# A nanobody against a bacterial antibiotic biosynthesis monooxygenase

This site on a bacterial antibiotic biosynthesis monooxygenase poses a mixed chemical problem. Charged helical residues lie beside a strand and a loop bearing valine and proline, so a binder must cover nonpolar surface while replacing the water around any polar groups it buries. All structures and binding effects here are computed predictions, not experimental findings.

Target sequence: MAVRVFIEREIDPGNEIKLHNLLLKLRAKAIQARGYISGQTLRSVDDPNRFLVISTWNSLEEWRNWENDPDRKAIQEEIDKLLRVPSRVSVYVYE

Starting nanobody: EVQLVESGGGLVQPGGSLRLSCAASGFTFSDQAMSWVRQAPGKGLEWIGRISTSGVTYYNPSLKSLVTISRDNSKNTLYLQMNSLRAEDTATYYCARGFTMYGGKIDLNAPGTYWGQGTTVTVSS

Modelled complex:
Amino acid sequence: MAVRVFIEREIDPGNEIKLHNLLLKLRAKAIQARGYISGQTLRSVDDPNRFLVISTWNSLEEWRNWENDPDRKAIQEEIDKLLRVPSRVSVYVYE
Amino acid sequence: EVQLVESGGGLVQPGGSLRLSCAASGFTFSDQAMSWVRQAPGKGLEWIGRISTSGVTYYNPSLKSLVTISRDNSKNTLYLQMNSLRAEDTATYYCARGFTMYGGKIDLNAPGTYWGQGTTVTVSS
């Protein structure tokens, strides 16, 4: 069953370009992962430091395999340095 | 190997103060944002706050007046200063690196998360 993954991130002000570049790097790896379907990066209208990444995966197992991928973990470690709070992940199945 | 070792816990009276330490090894401490998390007996994990690599702090709003997070990069040490302690502050306190919130809850077992074994603070008369 396909899943939608929502990742909320809030950055320290001034880290917009760094986050953008890391998210591009992350997407470049993700599109090669088994089960990747699509992805979007959105920025909050109300808070310019708040971002939402929405991705769609063919199954929960394939999302979890990507989540544990060493390349993903390395890039996420660099993203974490830019954040004011921890990343927030929510995973949904289609009803 | 990443290691985080918390210390400084113990018995303290209500209204008292306590400073917790977290000794870090196995990674470049100055390159990592660090967090404090606690777990009261029988309760879930509660995020206390986070300090960035540049030293900027962010706190759980419900705890902001009670805690101060600092770091000493030359000693690879994270600190949590707690003041005006209350019985509800009785908990095991953990330092953590890299954790993610799932559905608004902390999961210290999430990929890329490192945390110590904790230090216990008991607030009792």
């Amino acid at each position: 069953m396909a899943v939608r993954v929502f990742i909320e991130r809030e950055i320290d002000p001034g880290n917009e370009i760094k986050l953008h570049n890391l998210l591009l790097k992350l997407r470049a790896k993700a599109i090669q992962a088994r089960g990747y379907i699509s992805g979007q990066t959105l920025r909050s209208v109300d808070d310019p430091n708040r971002f939402l990444v929405i991705s769609t995966w063919n199954s929960l197992e394939e999302w979890r395999n990507w989540e544990n991928d060493p390349d993903r973990k390395a890039i996420q470690e660099e993203i974490d340095k830019l954040l004011r709070v921890p990343s927030r992940v929510s995973v949904y199945v289609y009803e | 190997e990443v290691q985080l070792v918390e210390s400084g816990g113990g018995l303290v009276q209500p209204g008292g103060s306590l400073r917790l330490s977290c000794a870090a090894s196995g990674f470049t401490f100055s390159d990592q944002a660090m967090s404090w998390v606690r777990q009261a007996p029988g309760k879930g994990l509660e995020w206390i706050g986070r300090i960035s690599t540049s030293g900027v702090t962010y706190y759980n709003p419900s705890l902001k007046s009670l805690v101060t997070i600092s770091r000493d990069n030359s000693k690879n040490t994270l600190y949590l200063q707690m003041n005006s302690l209350r019985a509800e502050d009785t908990a095991t306190y953990y330092c953590a690196r890299g954790f993610t919130m799932y559905g608004g809850k902390i999961d210290l077992n999430a990929p890329g998360t490192y945390w110590g074994q904790g230090t216990t603070v008991t607030v009792s008369s």

Numbering is sequential along each chain and follows no antibody scheme. At the start, the binder's CDR3 pairs its backbone with target Ser87 and Val89. Binder Arg50 and Arg97 form salt bridges with target Asp80 and Glu77, respectively, while framework Trp47 rests on target Val85 and Pro86. Each round mutates the parent, the best binder so far, and is judged against it.

## Round 1: G98N

G98N ranks higher and becomes the parent. Glycine at this CDR3 position only grazes target Asp80, whereas asparagine hydrogen-bonds to target Glu77. Offering an amide donor to that carboxylate plausibly accounts for the gain in this background.

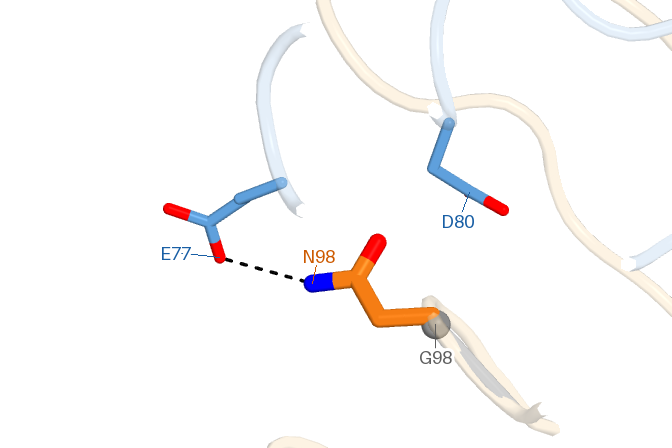
G98N near target Glu77 and Asp80, with the old side chain gray, the new one orange and target residues blue. Only one of the repeated predictions is pictured each time, with dashes for its possible hydrogen bonds; the text goes by what most predictions agree on, which may be fewer bonds.

## Round 2: Y58N and P111K

Together, Y58N and P111K rank lower. In the parent, Tyr58 of CDR2 hydrogen-bonds to target Asp12 and lies against target Arg84, while Pro111 of CDR3 meets target Glu67 and Asn68. The variant cannot be placed reliably, so its contacts are unknown.

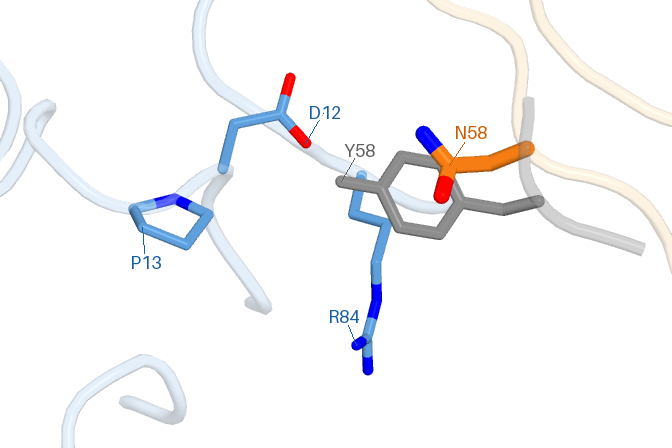
Y58N beside target Asp12, Pro13 and Arg84.

## Round 3: D31K and S54A

D31K with S54A is predicted to weaken binding. CDR1 position 31 skims target Lys81 before and after, and CDR2 position 54 has no lasting contact. Elsewhere, binder Asn98 trades its hydrogen bond to target Glu77 for a backbone-mediated one to target Asp80. These shifts do not clearly explain the loss.

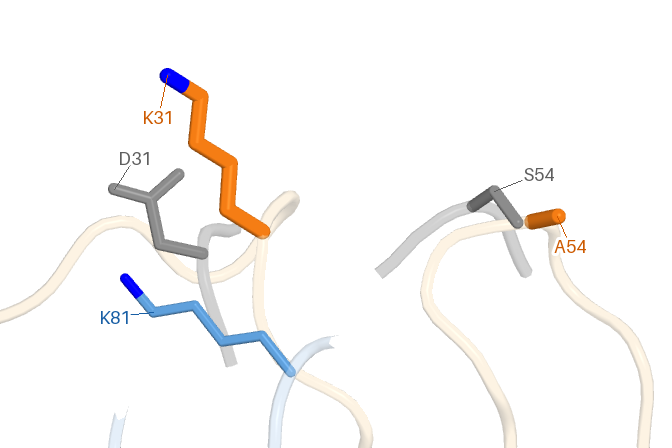
D31K and S54A, shown with target Lys81.

## Round 4: F99Y and P111M

The CDR3 pair F99Y and P111M ranks far lower. The parent's Phe99 sits against target Pro86, and its Pro111 against a target helix. An added hydroxyl or a less constrained loop could be responsible, but no dependable pose is available to tell.

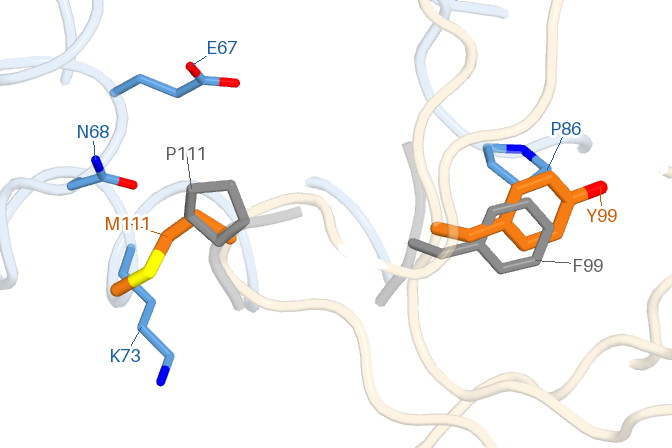
F99Y and P111M with target Glu67, Asn68, Lys73 and Pro86.

## Round 5: Y58H and G112D

Combining Y58H with G112D lowers the ranking. Binder His58 keeps the hydrogen bond to target Asp12 but stops packing against it, and Asp112 in CDR3 gains a salt bridge to target Arg72. Meanwhile, binder Arg50 loses its bridge to target Asp80, and binder Asn98 its bond to target Glu77. The losses may outweigh the new ion pair.

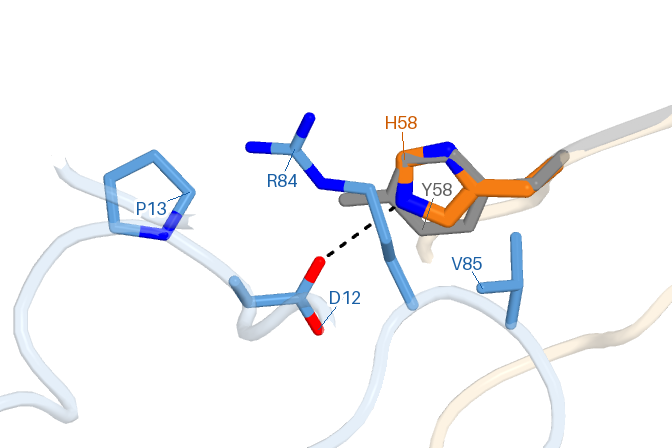
Y58H among target Asp12, Pro13, Arg84 and Val85.

## Round 6: Y58Q and P111S

Y58Q and P111S are predicted to weaken binding sharply. Flexible polar residues replace two rings that lie against the target in the parent. Lost packing is a reasonable guess, although the variant's placement is too uncertain to confirm it.

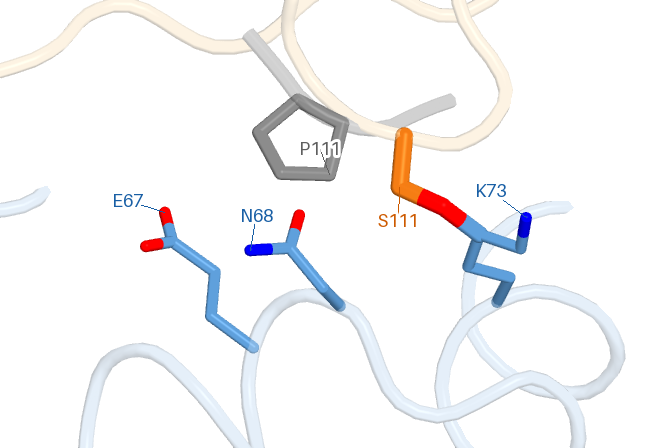
P111S near target Glu67, Asn68 and Lys73.

## Round 7: Y58W and N98K

With Y58W and N98K, the design ranks far lower. Both mutations enlarge side chains that hydrogen-bond to target carboxylates, Asp12 and Glu77 respectively. No trustworthy pose emerges, leaving the cause unresolved.

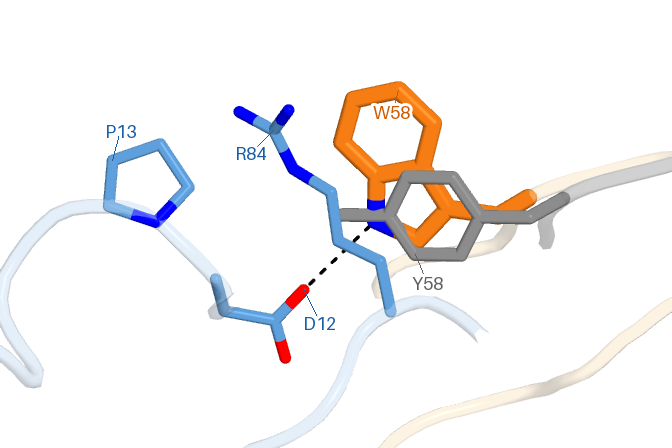
Y58W beside target Asp12, Pro13 and Arg84.

## Round 8: Q32Y and V56N

Q32Y plus V56N is predicted to strengthen binding, and both are carried forward. In CDR1, Gln32 only brushes target Glu77 and Lys81; tyrosine packs against both and hydrogen-bonds to the glutamate, which binder Asn98 releases. In CDR2, Asn56 replaces a disengaged valine and bonds to target Asp12, as binder Ser52 now does too. Either mutation, or both, may help by supplying donors to acidic groups.

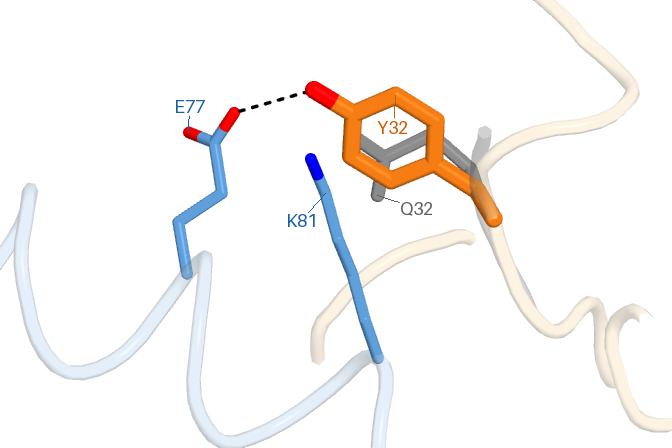
Q32Y with target Glu77 and Lys81.

## Round 9: R50Y and P111A

R50Y with P111A ranks far below the parent. In CDR2, tyrosine keeps a hydrogen bond to the backbone of target Asp80 but loses arginine's salt bridge and its bond to the backbone of target Leu83. Binder Ala111 scarcely reaches target Asn68 and Lys73, where proline packed, and binder Asn56 lets go of target Asp12. The cost is probably spread across the interface.

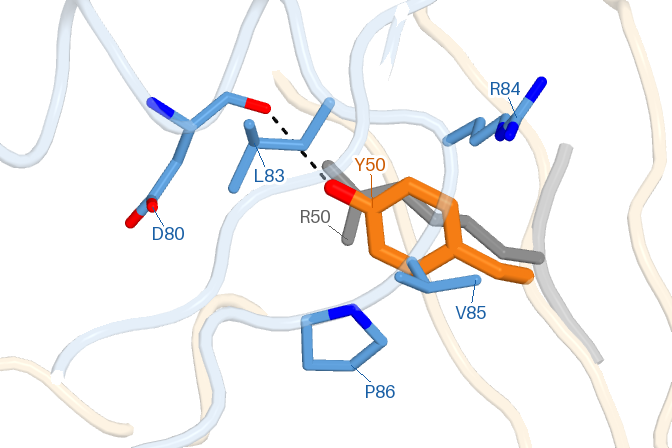
R50Y with target Asp80 and Leu83 through Pro86.

## Round 10: Y32D and R50Y

Y32D and R50Y together are predicted to weaken binding greatly. The variant has no reliable pose, but charge suggests a reason: the pair adds an acid near target Glu77 and removes the cation that partners target Asp80.

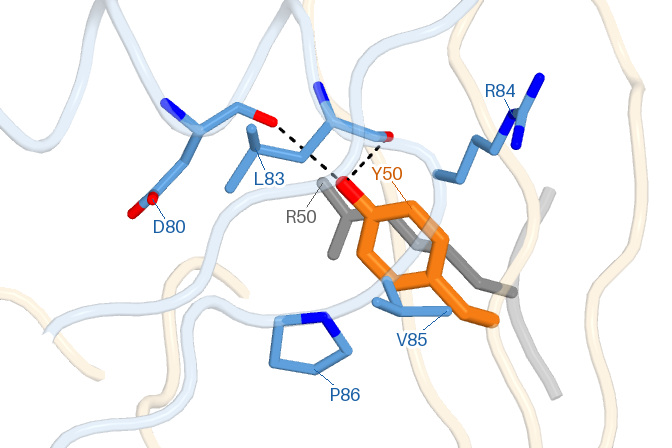
R50Y alongside target Asp80 and Leu83 through Pro86.

## Round 11: Y102R

Y102R ranks lower. Tyrosine at this CDR3 position hydrogen-bonds to target Glu67 and packs against it and target Val89. Arginine makes a salt bridge with the glutamate, but gives up the packing and approaches positively charged target Arg64. In this parent the exchange appears unfavorable, even though binder Asn98 regains its bond to target Glu77.

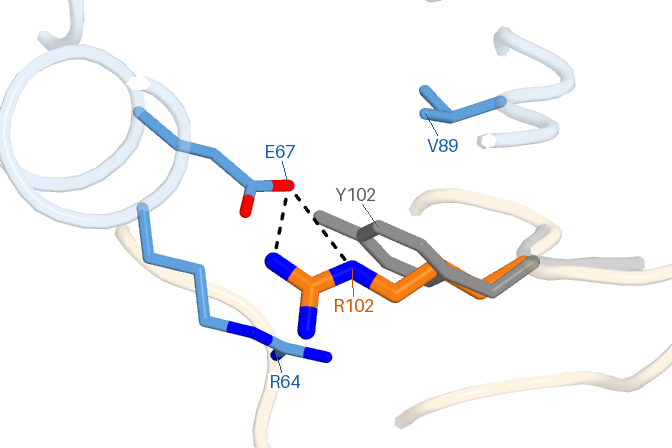
Y102R near target Arg64, Glu67 and Val89.

## Round 12: T100S and Y102I

The variant carrying T100S and Y102I ranks lower. In CDR3, Ser100 retains threonine's contact with target Ser87 but not with target Val89. Binder Ile102 cannot hydrogen-bond through its side chain and hardly meets target Glu67 or Val89. Thinner coverage of that valine may contribute.

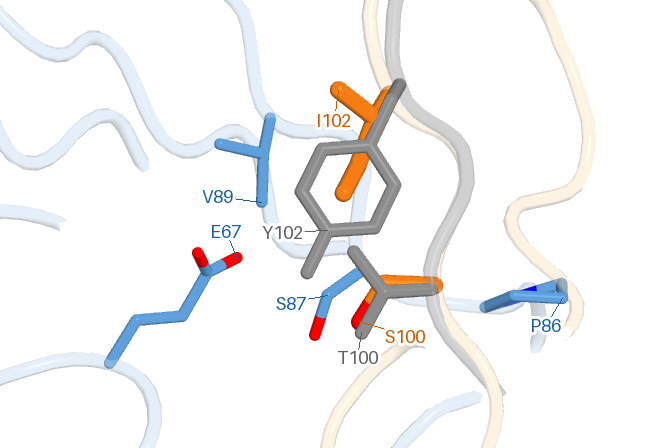
T100S and Y102I with target Glu67, Pro86, Ser87 and Val89.

## Round 13: Y102H

Y102H leaves the ranking essentially unchanged, and the parent stays. Histidine preserves both the hydrogen bond to target Glu67 and the packing against target Val89, suggesting that a smaller polar ring can do tyrosine's job.

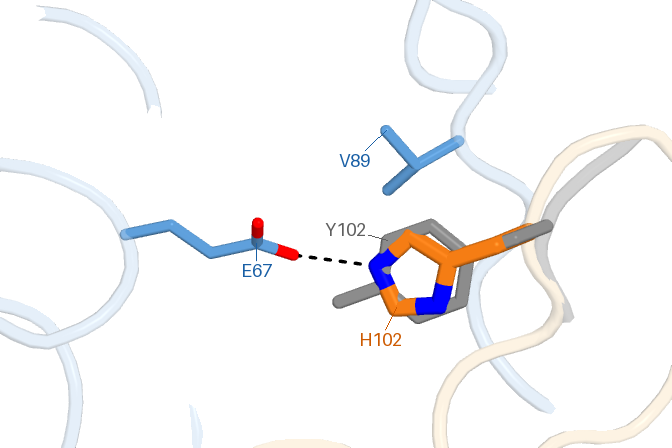
Y102H beside target Glu67 and Val89.

## Round 14: G103D and P111V

G103D and P111V rank about level with the parent and are not kept. In CDR3, Asp103 maintains glycine's backbone bond to target Val89 and adds a hydrogen bond to target Ser90. Binder Val111 covers target Asn68 and Lys73 as proline does. The added contacts bring no evident net benefit.

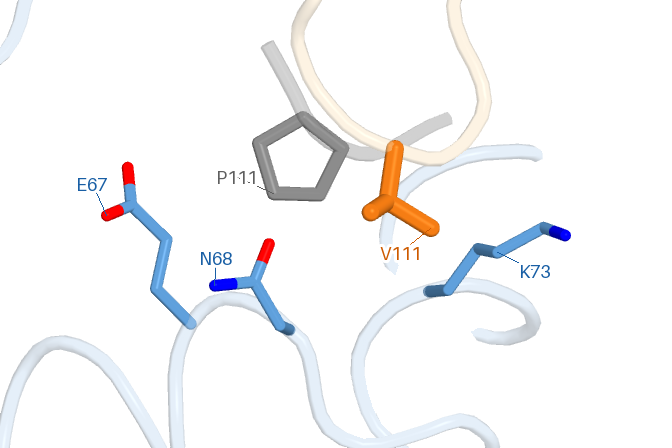
P111V near target Glu67, Asn68 and Lys73.

## Round 15: F99G and M101F

F99G with M101F ranks higher, giving a new parent. Removing the ring at binder position 99 largely vacates target Pro86, which binder Phe101 and Ile106 now cover. Phe101 also keeps methionine's contact with target Arg88 and its backbone bonds to target Ser87 and Val89. This joint repacking of CDR3 seems to outweigh several losses, including the salt bridge from binder Arg50 to target Asp80.

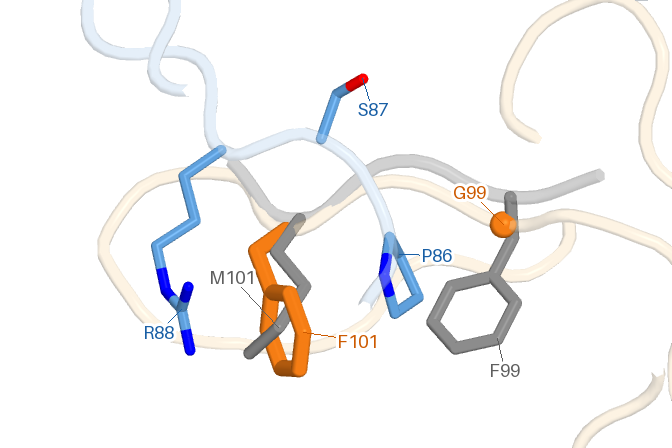
F99G and M101F with target Pro86, Ser87 and Arg88.

## Round 16: Y58D and F101Y

For Y58D with F101Y, predicted binding is much weaker. Without a credible pose, explanations are tentative: binder Asp58 could repel target Asp12, and binder Tyr101 adds a hydroxyl that may fit poorly against target Pro86 and Arg88.

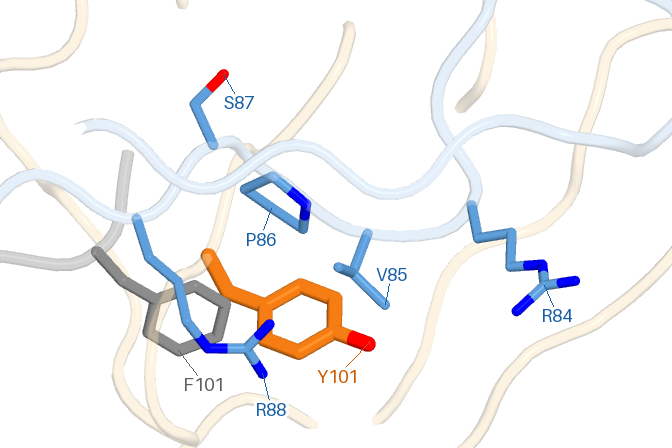
F101Y laid onto the parent's pose, with target Arg84 through Arg88.

## Round 17: N98G and Y102R

N98G and Y102R together rank higher, and both are kept. Binder Gly98 only grazes target Asp80, where asparagine packed, and binder Arg50 recovers its salt bridge to that acid. Binder Arg102 again pairs with target Glu67 close to target Arg64, while binder Pro111 gains contact with target Asn68.

Earlier single mutations favored asparagine at 98 and tyrosine at 102, so context evidently matters. In the repacked CDR3, glycine may leave room for the restored bridge, but neither mutation can be credited alone.

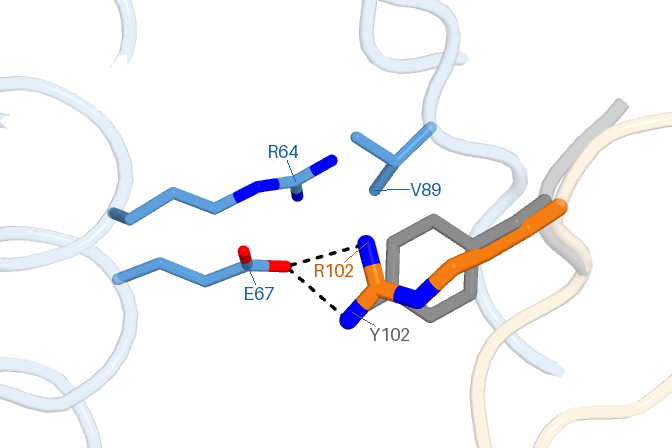
Y102R with target Arg64, Glu67 and Val89.

## The resulting design

The round 17 variant is the best overall and ranks far above the start, with a confidently predicted interface. Its net mutations are Q32Y, V56N, F99G, M101F and Y102R.

Final sequence: EVQLVESGGGLVQPGGSLRLSCAASGFTFSDYAMSWVRQAPGKGLEWIGRISTSGNTYYNPSLKSLVTISRDNSKNTLYLQMNSLRAEDTATYYCARGGTFRGGKIDLNAPGTYWGQGTTVTVSS

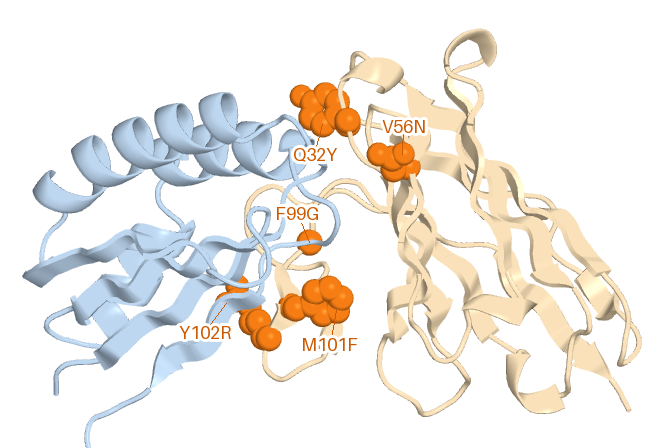
The final complex, with the target pale blue, the binder pale orange and side chains that differ from the start as orange spheres.

## What this target wants from a binder

The predictions favor donors and cations facing the target's acids. Binder Ser52, Asn56 and Tyr58 surround target Asp12, while binder Arg50 and Arg97 pair with target Asp80 and Glu77. Binder position 102 does best with a partner for target Glu67: tyrosine and histidine perform alike, and arginine's value depends on the surrounding sequence.

They also favor backbone pairing with target Ser87 and Val89, flanked by close packing. Binder Trp47, Phe101 and Ile106 cover target Pro86, binder Thr100 meets target Val89, and binder Tyr32 lies against target Lys81. A compact nonpolar residue, proline or perhaps valine, suits binder position 111.

The predictions discourage replacing binder Tyr58 or Arg50, or putting lysine, methionine, serine or alanine at 111. Every such variant ranks lower, although each carries a second mutation that may share the blame. A new salt bridge is no assurance of improvement when it costs existing packing or hydrogen bonds.